# Designing a minibinder against a phosphatidylethanolamine-binding protein

Our target is a phosphatidylethanolamine-binding protein from Pseudomonadota.

Target sequence: MVHRDGEPTMTFRPALMAALLLAASPAEAFELHSPDFTEKSPIPTRNVFSGFGCTGGNQSPALSWSAPPAGTRSFAITIYDPDAPTGSGWWHWVVFNLPADTRGLPAGAGDGAKPKLPAGAVQSRTDYGTPGYGGPCPPQGDEPHRYVVTVHALKVDSLSLPPEPSAAMVGFNLNAASLGKASLTARYGR

Starting binder: QPSEEELEELREFVEEFIEFYDANGQDEAHALRFLRAFLRSQGFSPELQRLGVEAVEEYMEEKRRQ

Predicted complex (target, then binder):
Amino acid sequence: MVHRDGEPTMTFRPALMAALLLAASPAEAFELHSPDFTEKSPIPTRNVFSGFGCTGGNQSPALSWSAPPAGTRSFAITIYDPDAPTGSGWWHWVVFNLPADTRGLPAGAGDGAKPKLPAGAVQSRTDYGTPGYGGPCPPQGDEPHRYVVTVHALKVDSLSLPPEPSAAMVGFNLNAASLGKASLTARYGR
Amino acid sequence: QPSEEELEELREFVEEFIEFYDANGQDEAHALRFLRAFLRSQGFSPELQRLGVEAVEEYMEEKRRQ
């Protein structure tokens, strides 16, 4: 005869774990886009430098950006070639004091003589020695150089940069005031 | 010793640089900084870089006398 323990015991059901759904609001990423400087295609000839053996149109790229950090008071744009064999790269474009409501720049905005920039914006000198956009002109035969476009969201209304900033000086001033940045990298070789 | 081809390449660059300098109204200090960096970036030897800078400095001196 098999003995059976058939008595039900009081069992505590574990308390219903209310899954606290931490509703992480989707944070839109700070993003930079260009129809001219793309990661998948070489920089078009219209954006390439005009002079010193380069026969481009020297037009600055159209740029747009979205979802800048909260608290952004101004923007800066840089275009930098880290591959230039100078020991410190090559700065192709430096623009700052773009108003906080700026979300893009049209193609050709960086013209040295006839810029198409919002009021208050300033163009610093580049490694070409003049203010305004100067396009790619890497040594013939090099591996394609990287041209890093960066939009810097700044916590200040205005930034004072010298006319010919060193890479370290640019980096220090932008980093000291930065809330965040977005970048894209385009390539060009000849 | 730089080759004849290298010297001709430098001469052509210097002539174009002078046209750029005159057209853009750069001051001498900014122009010389650009010149040194650009000669290096284009792969000119240190001797060719020195010769190029000397040629441009001579042009700048001559221009100051006008």
């Amino acid at each position: 005869m098999v003995h059976r323990d058939g008595e039900p015991t009081m069992t505590f059901r574990p308390a219903l774990m209310a899954a606290l759904l931490l509703a992480a609001s989707p944070a839109e990423a700070f993003e930079l886009h260009s129809p001219d400087f793309t990661e998948k295609s070489p920089i078009p000839t219209r954006n390439v430098f005009s002079g010193f053996g380069c026969t481009g149109g020297n037009q600055s790229p159209a740029l747009s950006w979205s979802a800048p950090p909260a608290g952004t008071r101004s923007f800066a744009i840089t275009i930098y070639d880290p591959d230039a064999p100078t020991g410190s790269g090559w700065w192709h474009w430096v623009v700052f004091n773009l108003p906080a409501d700026t979300r893009g720049l049209p193609a050709g905005a960086g013209d040295g003589a006839k810029p198409k920039l919002p009021a208050g914006a300033v163009q610093s000198r580049t490694d070409y020695g003049t203010p305004g956009y100067g396009g790619p002109c890497p040594p013939q035969g090099d591996e394609p150089h990287r041209y890093v476009v960066t939009v810097h969201a700044l916590k200040v209304d205005s930034l004072s940069l010298p006319p010919e900033p060193s890479a370290a000086m640019v980096g220090f001033n932008l980093n000291a005031a930065s809330l965040g940045k977005a970048s894209l990298t385009a390539r060009y070789g000849r | 010793q730089p080759s004849e081809e290298e010297l001709e390449e430098l001469r052509e660059f210097v002539e174009e640089f002078i046209e750029f300098y005159d057209a853009n109204g750069q001051d001498e200090a900014h122009a010389l900084r650009f010149l040194r960096a650009f000669l290096r970036s284009q792969g000119f030897s240190p001797e060719l870089q020195r010769l190029g800078v000397e040629a441009v400095e001579e042009y700048m001196e001559e221009k100051r006398r006008q």

Every structure and outcome here is computed rather than measured, with each effect judged by comparing how predicted interfaces score.

## Step 1: Ala34 and Ala42

We begin with alanine in place of the binder's Phe34 and Gln42, and predicted affinity is lower. Phe34 rests against the target's Phe52, Trp90 and Tyr128, while Gln42 hydrogen-bonds to the backbone of target Cys137. The variant has no reliable pose, plausibly because it sheds packing and a bond together. The start remains our incumbent, the design to beat.

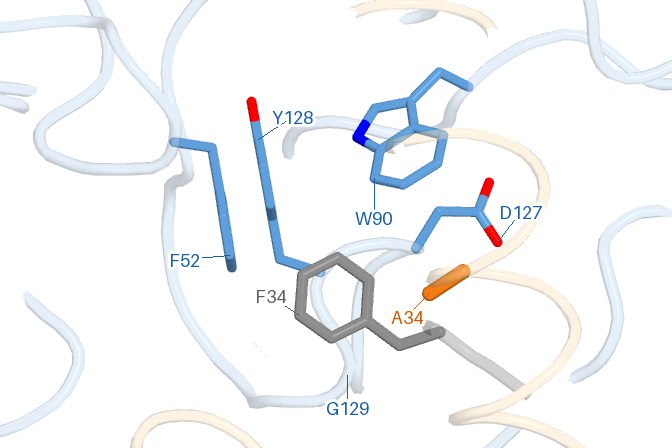
Alanine (orange) in place of Phe34 (gray), with target Phe52, Trp90 and Tyr128 (blue). The close-ups each come from a single predicted structure, whose polar contacts are dashed; the text goes by what most predictions agree on, which may be fewer bonds.

## Step 2: Tyr16, Asn26 and Asp33

Tyrosine in place of Glu16, asparagine in place of Gln26 and aspartate in place of Arg33 score below the incumbent. Glu16 bonds to the target backbone at Phe52, and Gln26 at Tyr128 and Gly129; Arg33 has no steady partner. Those bonds may suffer, though the new placement is uncertain.

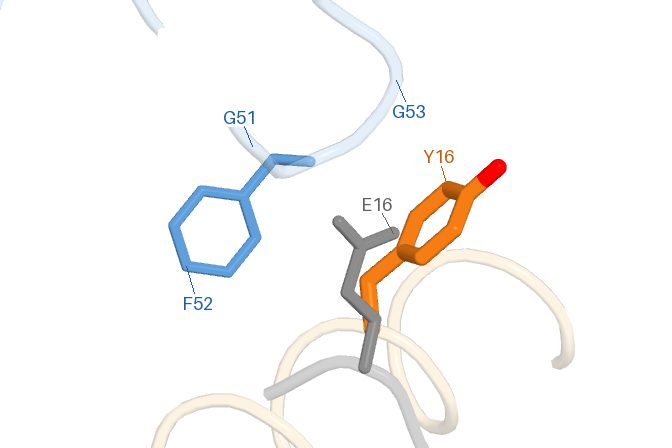
Tyrosine in place of Glu16, beside target Gly51, Phe52 and Gly53.

## Step 3: Asn16 and Ile26

Asparagine in place of Glu16 and isoleucine in place of Gln26 give a poorer predicted binder. No dependable pose emerges. Asparagine may be too short for Glu16's bond, and isoleucine's side chain cannot hydrogen-bond.

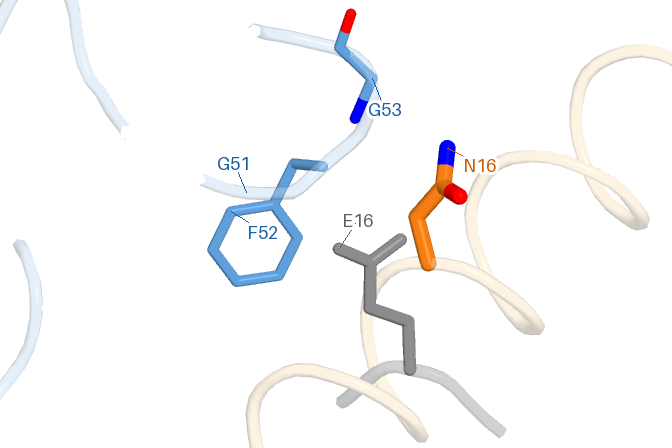
Asparagine in place of Glu16, beside target Gly51, Phe52 and Gly53.

## Step 4: Lys23, Met26 and Glu40

With lysine in place of Ala23, methionine in place of Gln26 and glutamate in place of Arg40, predicted affinity is higher. Met26 trades backbone bonds for packing against target Gly129 and Thr130, so those bonds appear dispensable. Position 40 still meets target Thr86, Lys23 makes no lasting contact, and Gln42 gains target Pro139. We keep all three mutations.

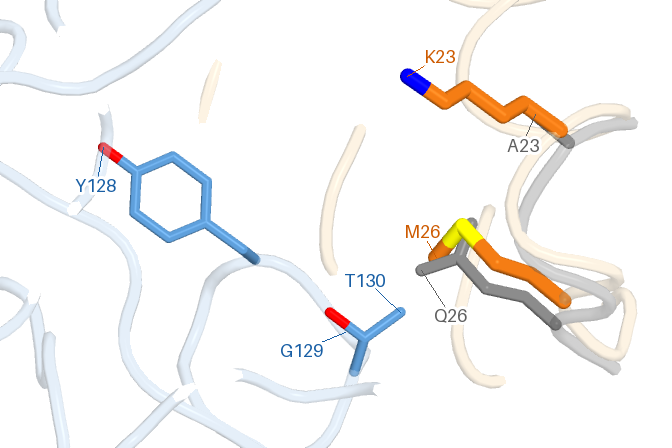
Methionine in place of Gln26 and lysine in place of Ala23, with target Gly129 and Thr130.

## Step 5: Val34, Trp37 and Val42

Valine in place of both Phe34 and Gln42, with tryptophan in place of Ala37, scores far below the new incumbent. Ala37 lies against target Trp90, so a bulky ring might crowd it, and valine cannot replicate Gln42's side-chain bonding. The pose is too uncertain to check either idea.

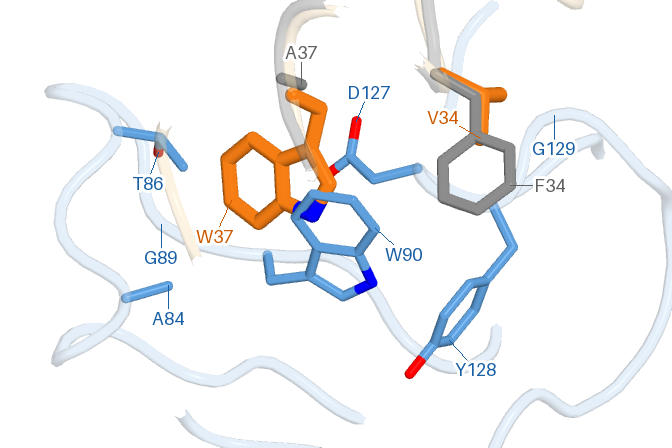
Tryptophan in place of Ala37 and valine in place of Phe34, overlaid on the earlier pose near target Trp90 and Tyr128.

## Step 6: Val34, Met42 and Arg51

Now take valine in place of Phe34, methionine in place of Gln42 and arginine in place of Leu51: predicted affinity is much lower. The variant cannot be placed reliably. Methionine lacks Gln42's amide, while Leu51, on the third helix, has no steady target contact and might matter for folding.

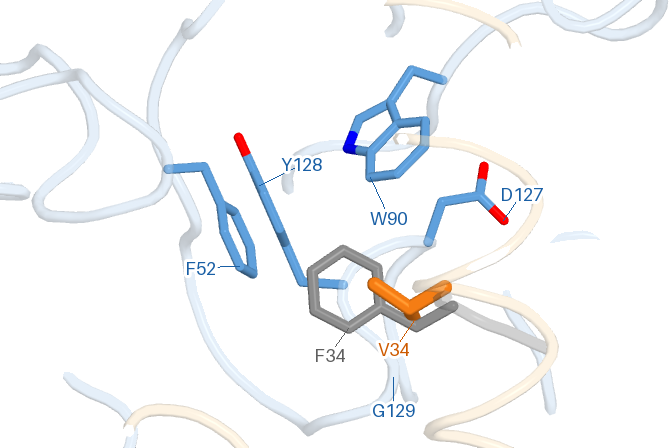
Valine in place of Phe34, with target Phe52, Trp90 and Tyr128.

## Step 7: Arg16 and Leu20

Arginine in place of Glu16 and leucine in place of Phe20 make a far poorer predicted binder. Both original residues meet target Phe52 from the first helix, and Phe20 also reaches target Phe49. Reversing a charge and removing a ring may loosen this patch; no clear pose remains.

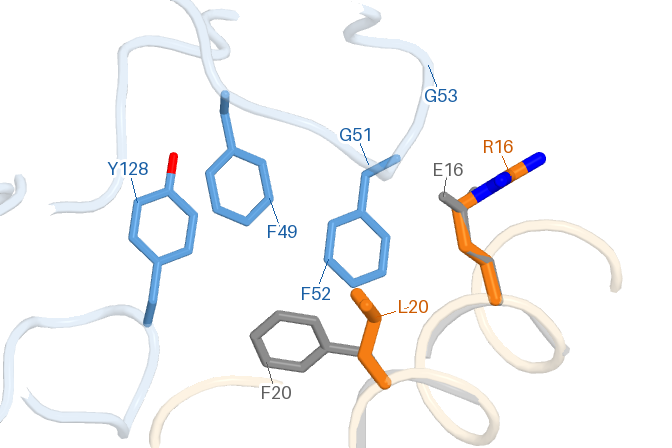
Leucine in place of Phe20 and arginine in place of Glu16, overlaid on the earlier pose near target Phe49 and Phe52.

## Step 8: Tyr20 and Ser30

Tyrosine in place of Phe20 and serine in place of His30 score above the incumbent. Tyr20 loses target Phe49 but keeps Phe52 and bonds to the backbone of target Tyr128. Ser30 gives up histidine's bond to target Arg125 and only grazes the surface. Tyrosine's hydroxyl may outweigh that loss. Both mutations go forward.

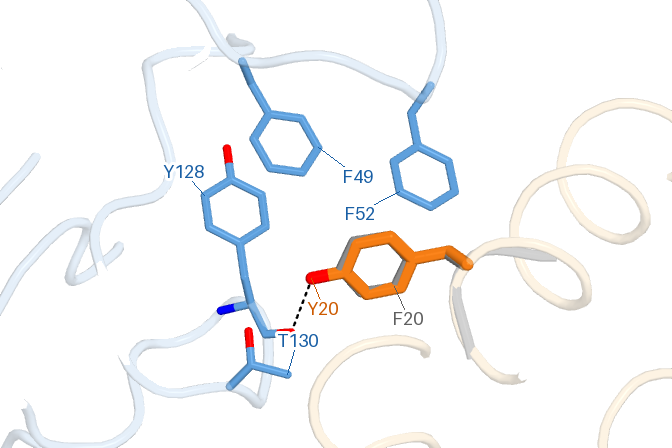
Tyrosine in place of Phe20, with target Phe49, Phe52 and Tyr128.

## Step 9: Met34, Gln38 and Asp40

With methionine in place of Phe34, glutamine in place of Phe38 and aspartate in place of Glu40, predicted affinity falls sharply. Of the target's Phe52, Trp90 and Tyr128, Met34 loses Trp90 and polar Gln38 keeps only Trp90. The shorter Asp40 leaves target Thr86, and Gln42 loses target Pro139. Thinner packing along the second helix is the likely cost.

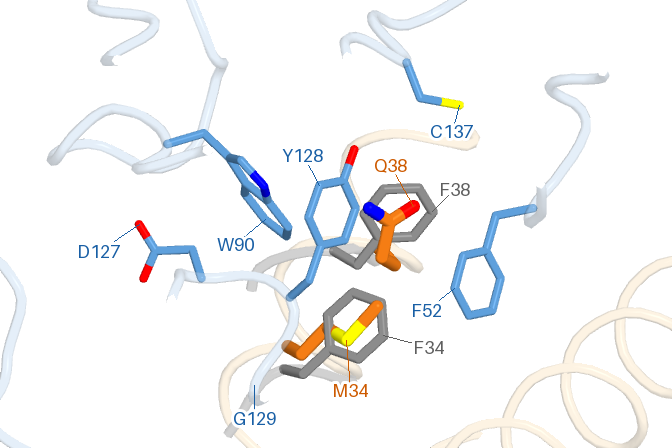
Methionine in place of Phe34 and glutamine in place of Phe38, with target Phe52, Trp90 and Tyr128.

## Step 10: Phe20, Leu38 and Ile40

Phenylalanine in place of Tyr20, leucine in place of Phe38 and isoleucine in place of Glu40 score far below the incumbent. We remove the hydroxyl that bonds to target Tyr128, a ring among the target's aromatics and a charge beside its Thr86. Without a trustworthy pose, we cannot apportion blame.

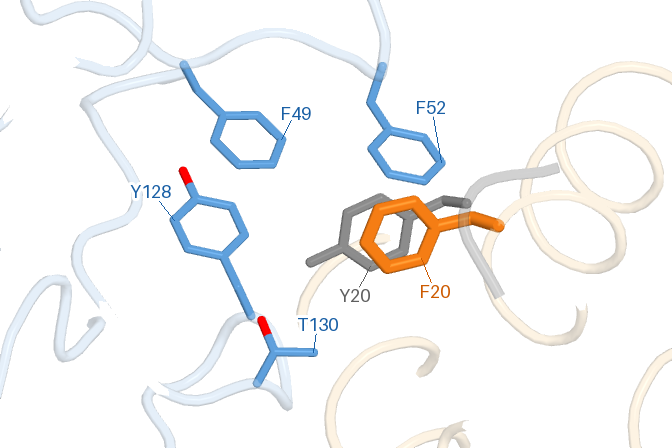
Phenylalanine in place of Tyr20, with target Phe52 and Tyr128.

## Step 11: Trp34 and Val42

Tryptophan in place of Phe34 and valine in place of Gln42 yield a much poorer predicted binder. In the incumbent, Gln42 bonds to target Arg190 as well as Cys137, and valine's side chain can do neither. Tryptophan may also be too large, but its placement is unresolved.

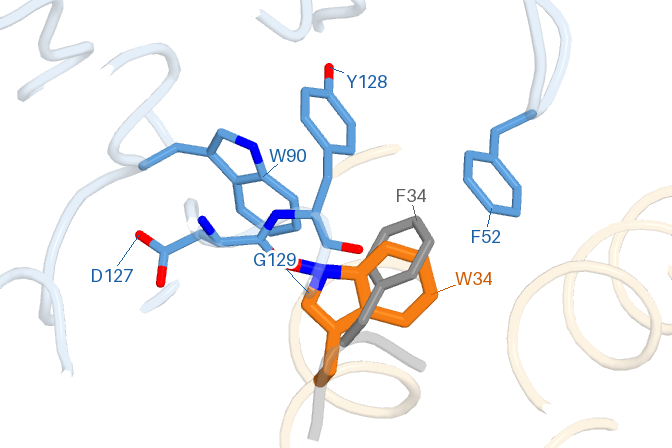
Tryptophan in place of Phe34, with target Phe52, Trp90 and Tyr128.

## Step 12: Arg13, Leu20 and Tyr34

Next come arginine in place of Phe13, leucine in place of Tyr20 and tyrosine in place of Phe34, and predicted affinity is far lower. All three original rings touch target Phe52. The variant has no settled pose, perhaps because that nonpolar cover is disrupted.

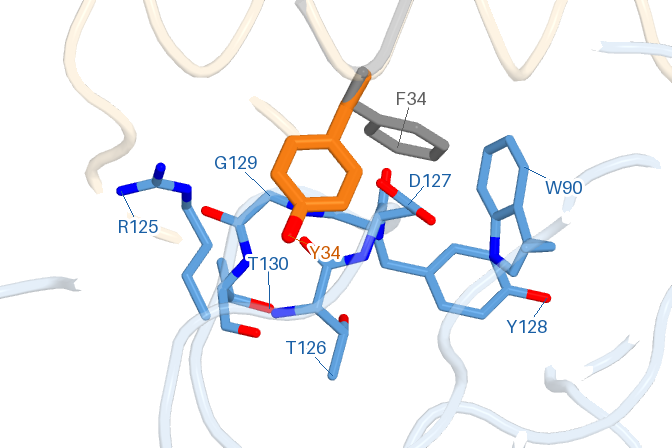
Tyrosine in place of Phe34, overlaid on the earlier pose near target Trp90 and Tyr128.

## Step 13: Phe30, Leu38 and Arg40

Phenylalanine in place of Ser30, leucine in place of Phe38 and arginine in place of Glu40 score far below the incumbent. These add bulk near target Arg125, shrink a side chain against the target's aromatics and reverse the charge beside its Thr86. Any could contribute, and no credible pose separates them.

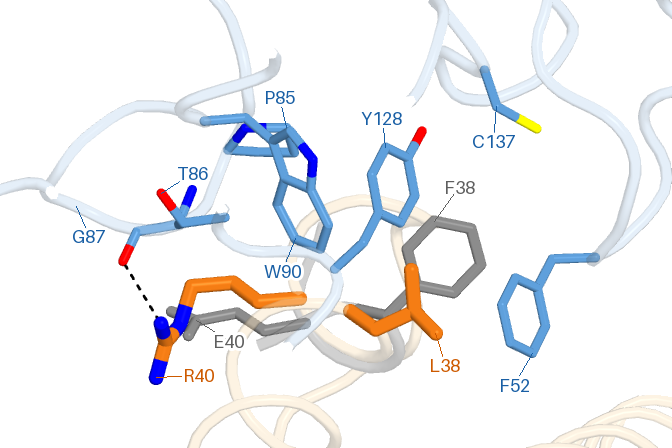
Leucine in place of Phe38 and arginine in place of Glu40, with target Thr86 and Trp90.

## Step 14: Val17 and Ala35

Valine in place of Phe17 and alanine in place of Leu35 make a better predicted binder. Val17 still touches target Phe52, and position 35 has no steady target contact before or after, so contacts don't explain the gain. Both mutations join the incumbent.

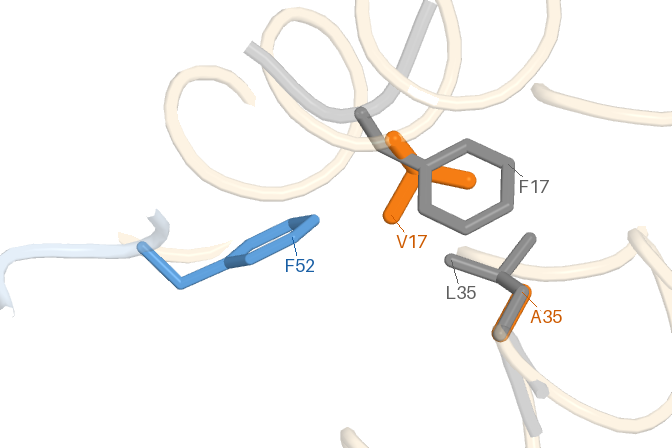
Valine in place of Phe17 and alanine in place of Leu35, with target Phe52.

## Step 15: Gly20, Met38 and Arg42

With glycine in place of Tyr20, methionine in place of Phe38 and arginine in place of Gln42, predicted affinity is much lower. Glycine removes a side chain now bonded to target Tyr128 and Thr130, and may weaken the helix. Arg42 could repel target Arg190, although the pose is unreliable.

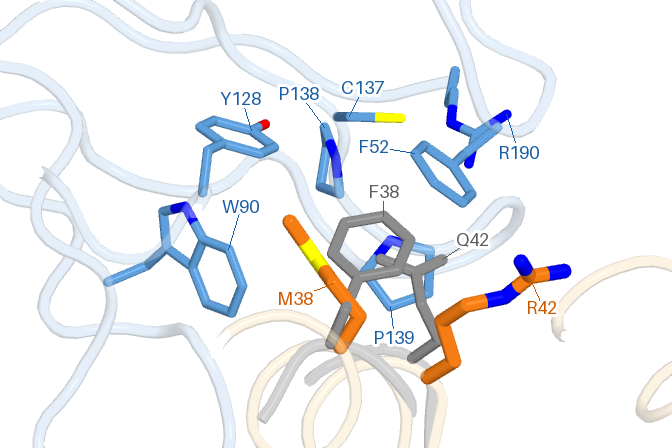
Methionine in place of Phe38 and arginine in place of Gln42, overlaid on the earlier pose near target Trp90, Cys137 and Arg190.

## Step 16: Ala21, Val34 and Leu38

Alanine in place of Tyr21, valine in place of Phe34 and leucine in place of Phe38 score above the incumbent, and we keep them. Leu38 retains target Phe52, Trp90 and Tyr128, while Val34 keeps only Tyr128, against which the binder's Tyr20 now also packs. Position 21 has no steady target contact. Met26 loses target Thr130, and the binder's Asp27 escapes a like-charge approach to target Glu164.

Notice that Val34 and Leu38 each appear in earlier losing variants. Their effect may depend on the surrounding residues, or their companions may explain those losses.

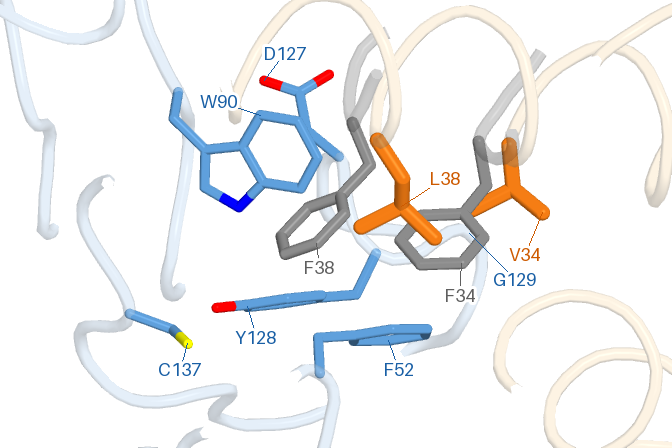
Leucine in place of Phe38 and valine in place of Phe34, with target Phe52, Trp90 and Tyr128.

## Step 17: Leu26, Phe40 and Trp42

Leucine in place of Met26, phenylalanine in place of Glu40 and tryptophan in place of Gln42 give a far poorer predicted binder. Leu26 only brushes target Gly129 and Thr130, while Phe40 adds target Pro85. Trp42 exchanges bonds to target Cys137 and Arg190 for contact with its Phe52 and Pro139. Meanwhile Phe13 loses target Phe52 and Leu38 loses target Tyr128, suggesting that the bulk shifts the binder.

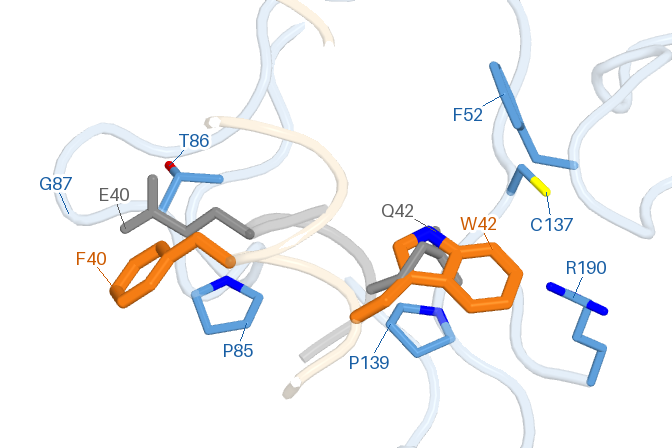
Tryptophan in place of Gln42 and phenylalanine in place of Glu40, with target Thr86, Cys137 and Pro139.

## Step 18: Leu16 and Arg42

With leucine in place of Glu16 and arginine in place of Gln42, the design scores far below the incumbent. The original residues bond to the target backbone at Phe52 and Cys137, respectively. Disturbing both anchors may be why no convincing pose appears.

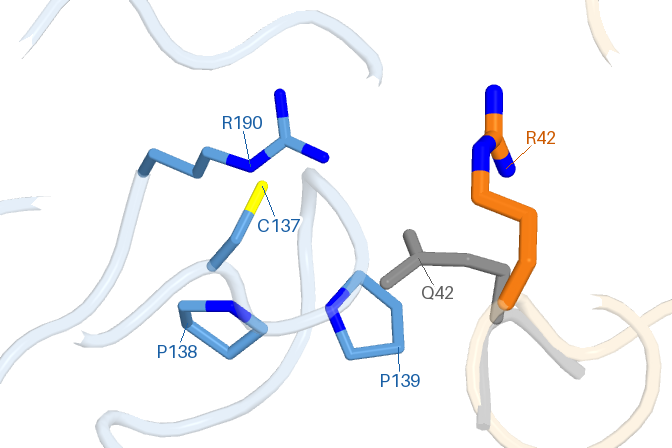
Arginine in place of Gln42, overlaid on the earlier pose near target Cys137 and Arg190.

## What this target wants

The best design comes from step 16, carries the mutations of steps 4, 8 and 14 too, and is a far better predicted binder than the start, with a confidently modelled interface.

Final binder: QPSEEELEELREFVEEVIEYADKNGMDEASALRVARALLESQGFSPELQRLGVEAVEEYMEEKRRQ

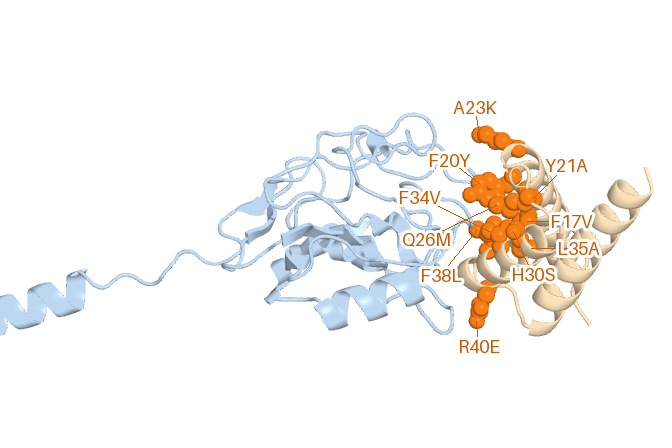
The final complex, with the target pale blue, the binder pale orange and side chains changed from the start as orange spheres.

The predictions favor nonpolar cover for the target's Phe52, Trp90 and Tyr128, supplied by the binder's Phe13, Val17, Tyr20, Val34, Ala37 and Leu38. Aliphatic side chains can serve at 17, 34 and 38, while tyrosine at 20 offers both a ring and a backbone bond.

Around that core, they favor Glu16 and Gln42 as polar anchors to the target backbone, Met26 against target Gly129 and Glu40 against target Thr86. Every variant replacing Glu16, Glu40 or Gln42 scores lower.

They disfavor variants with leucine or glycine at 20, arginine at 13, glutamine at 38, or added bulk at 34 or 37. Because mutations always arrive together here, each of these preferences remains an inference.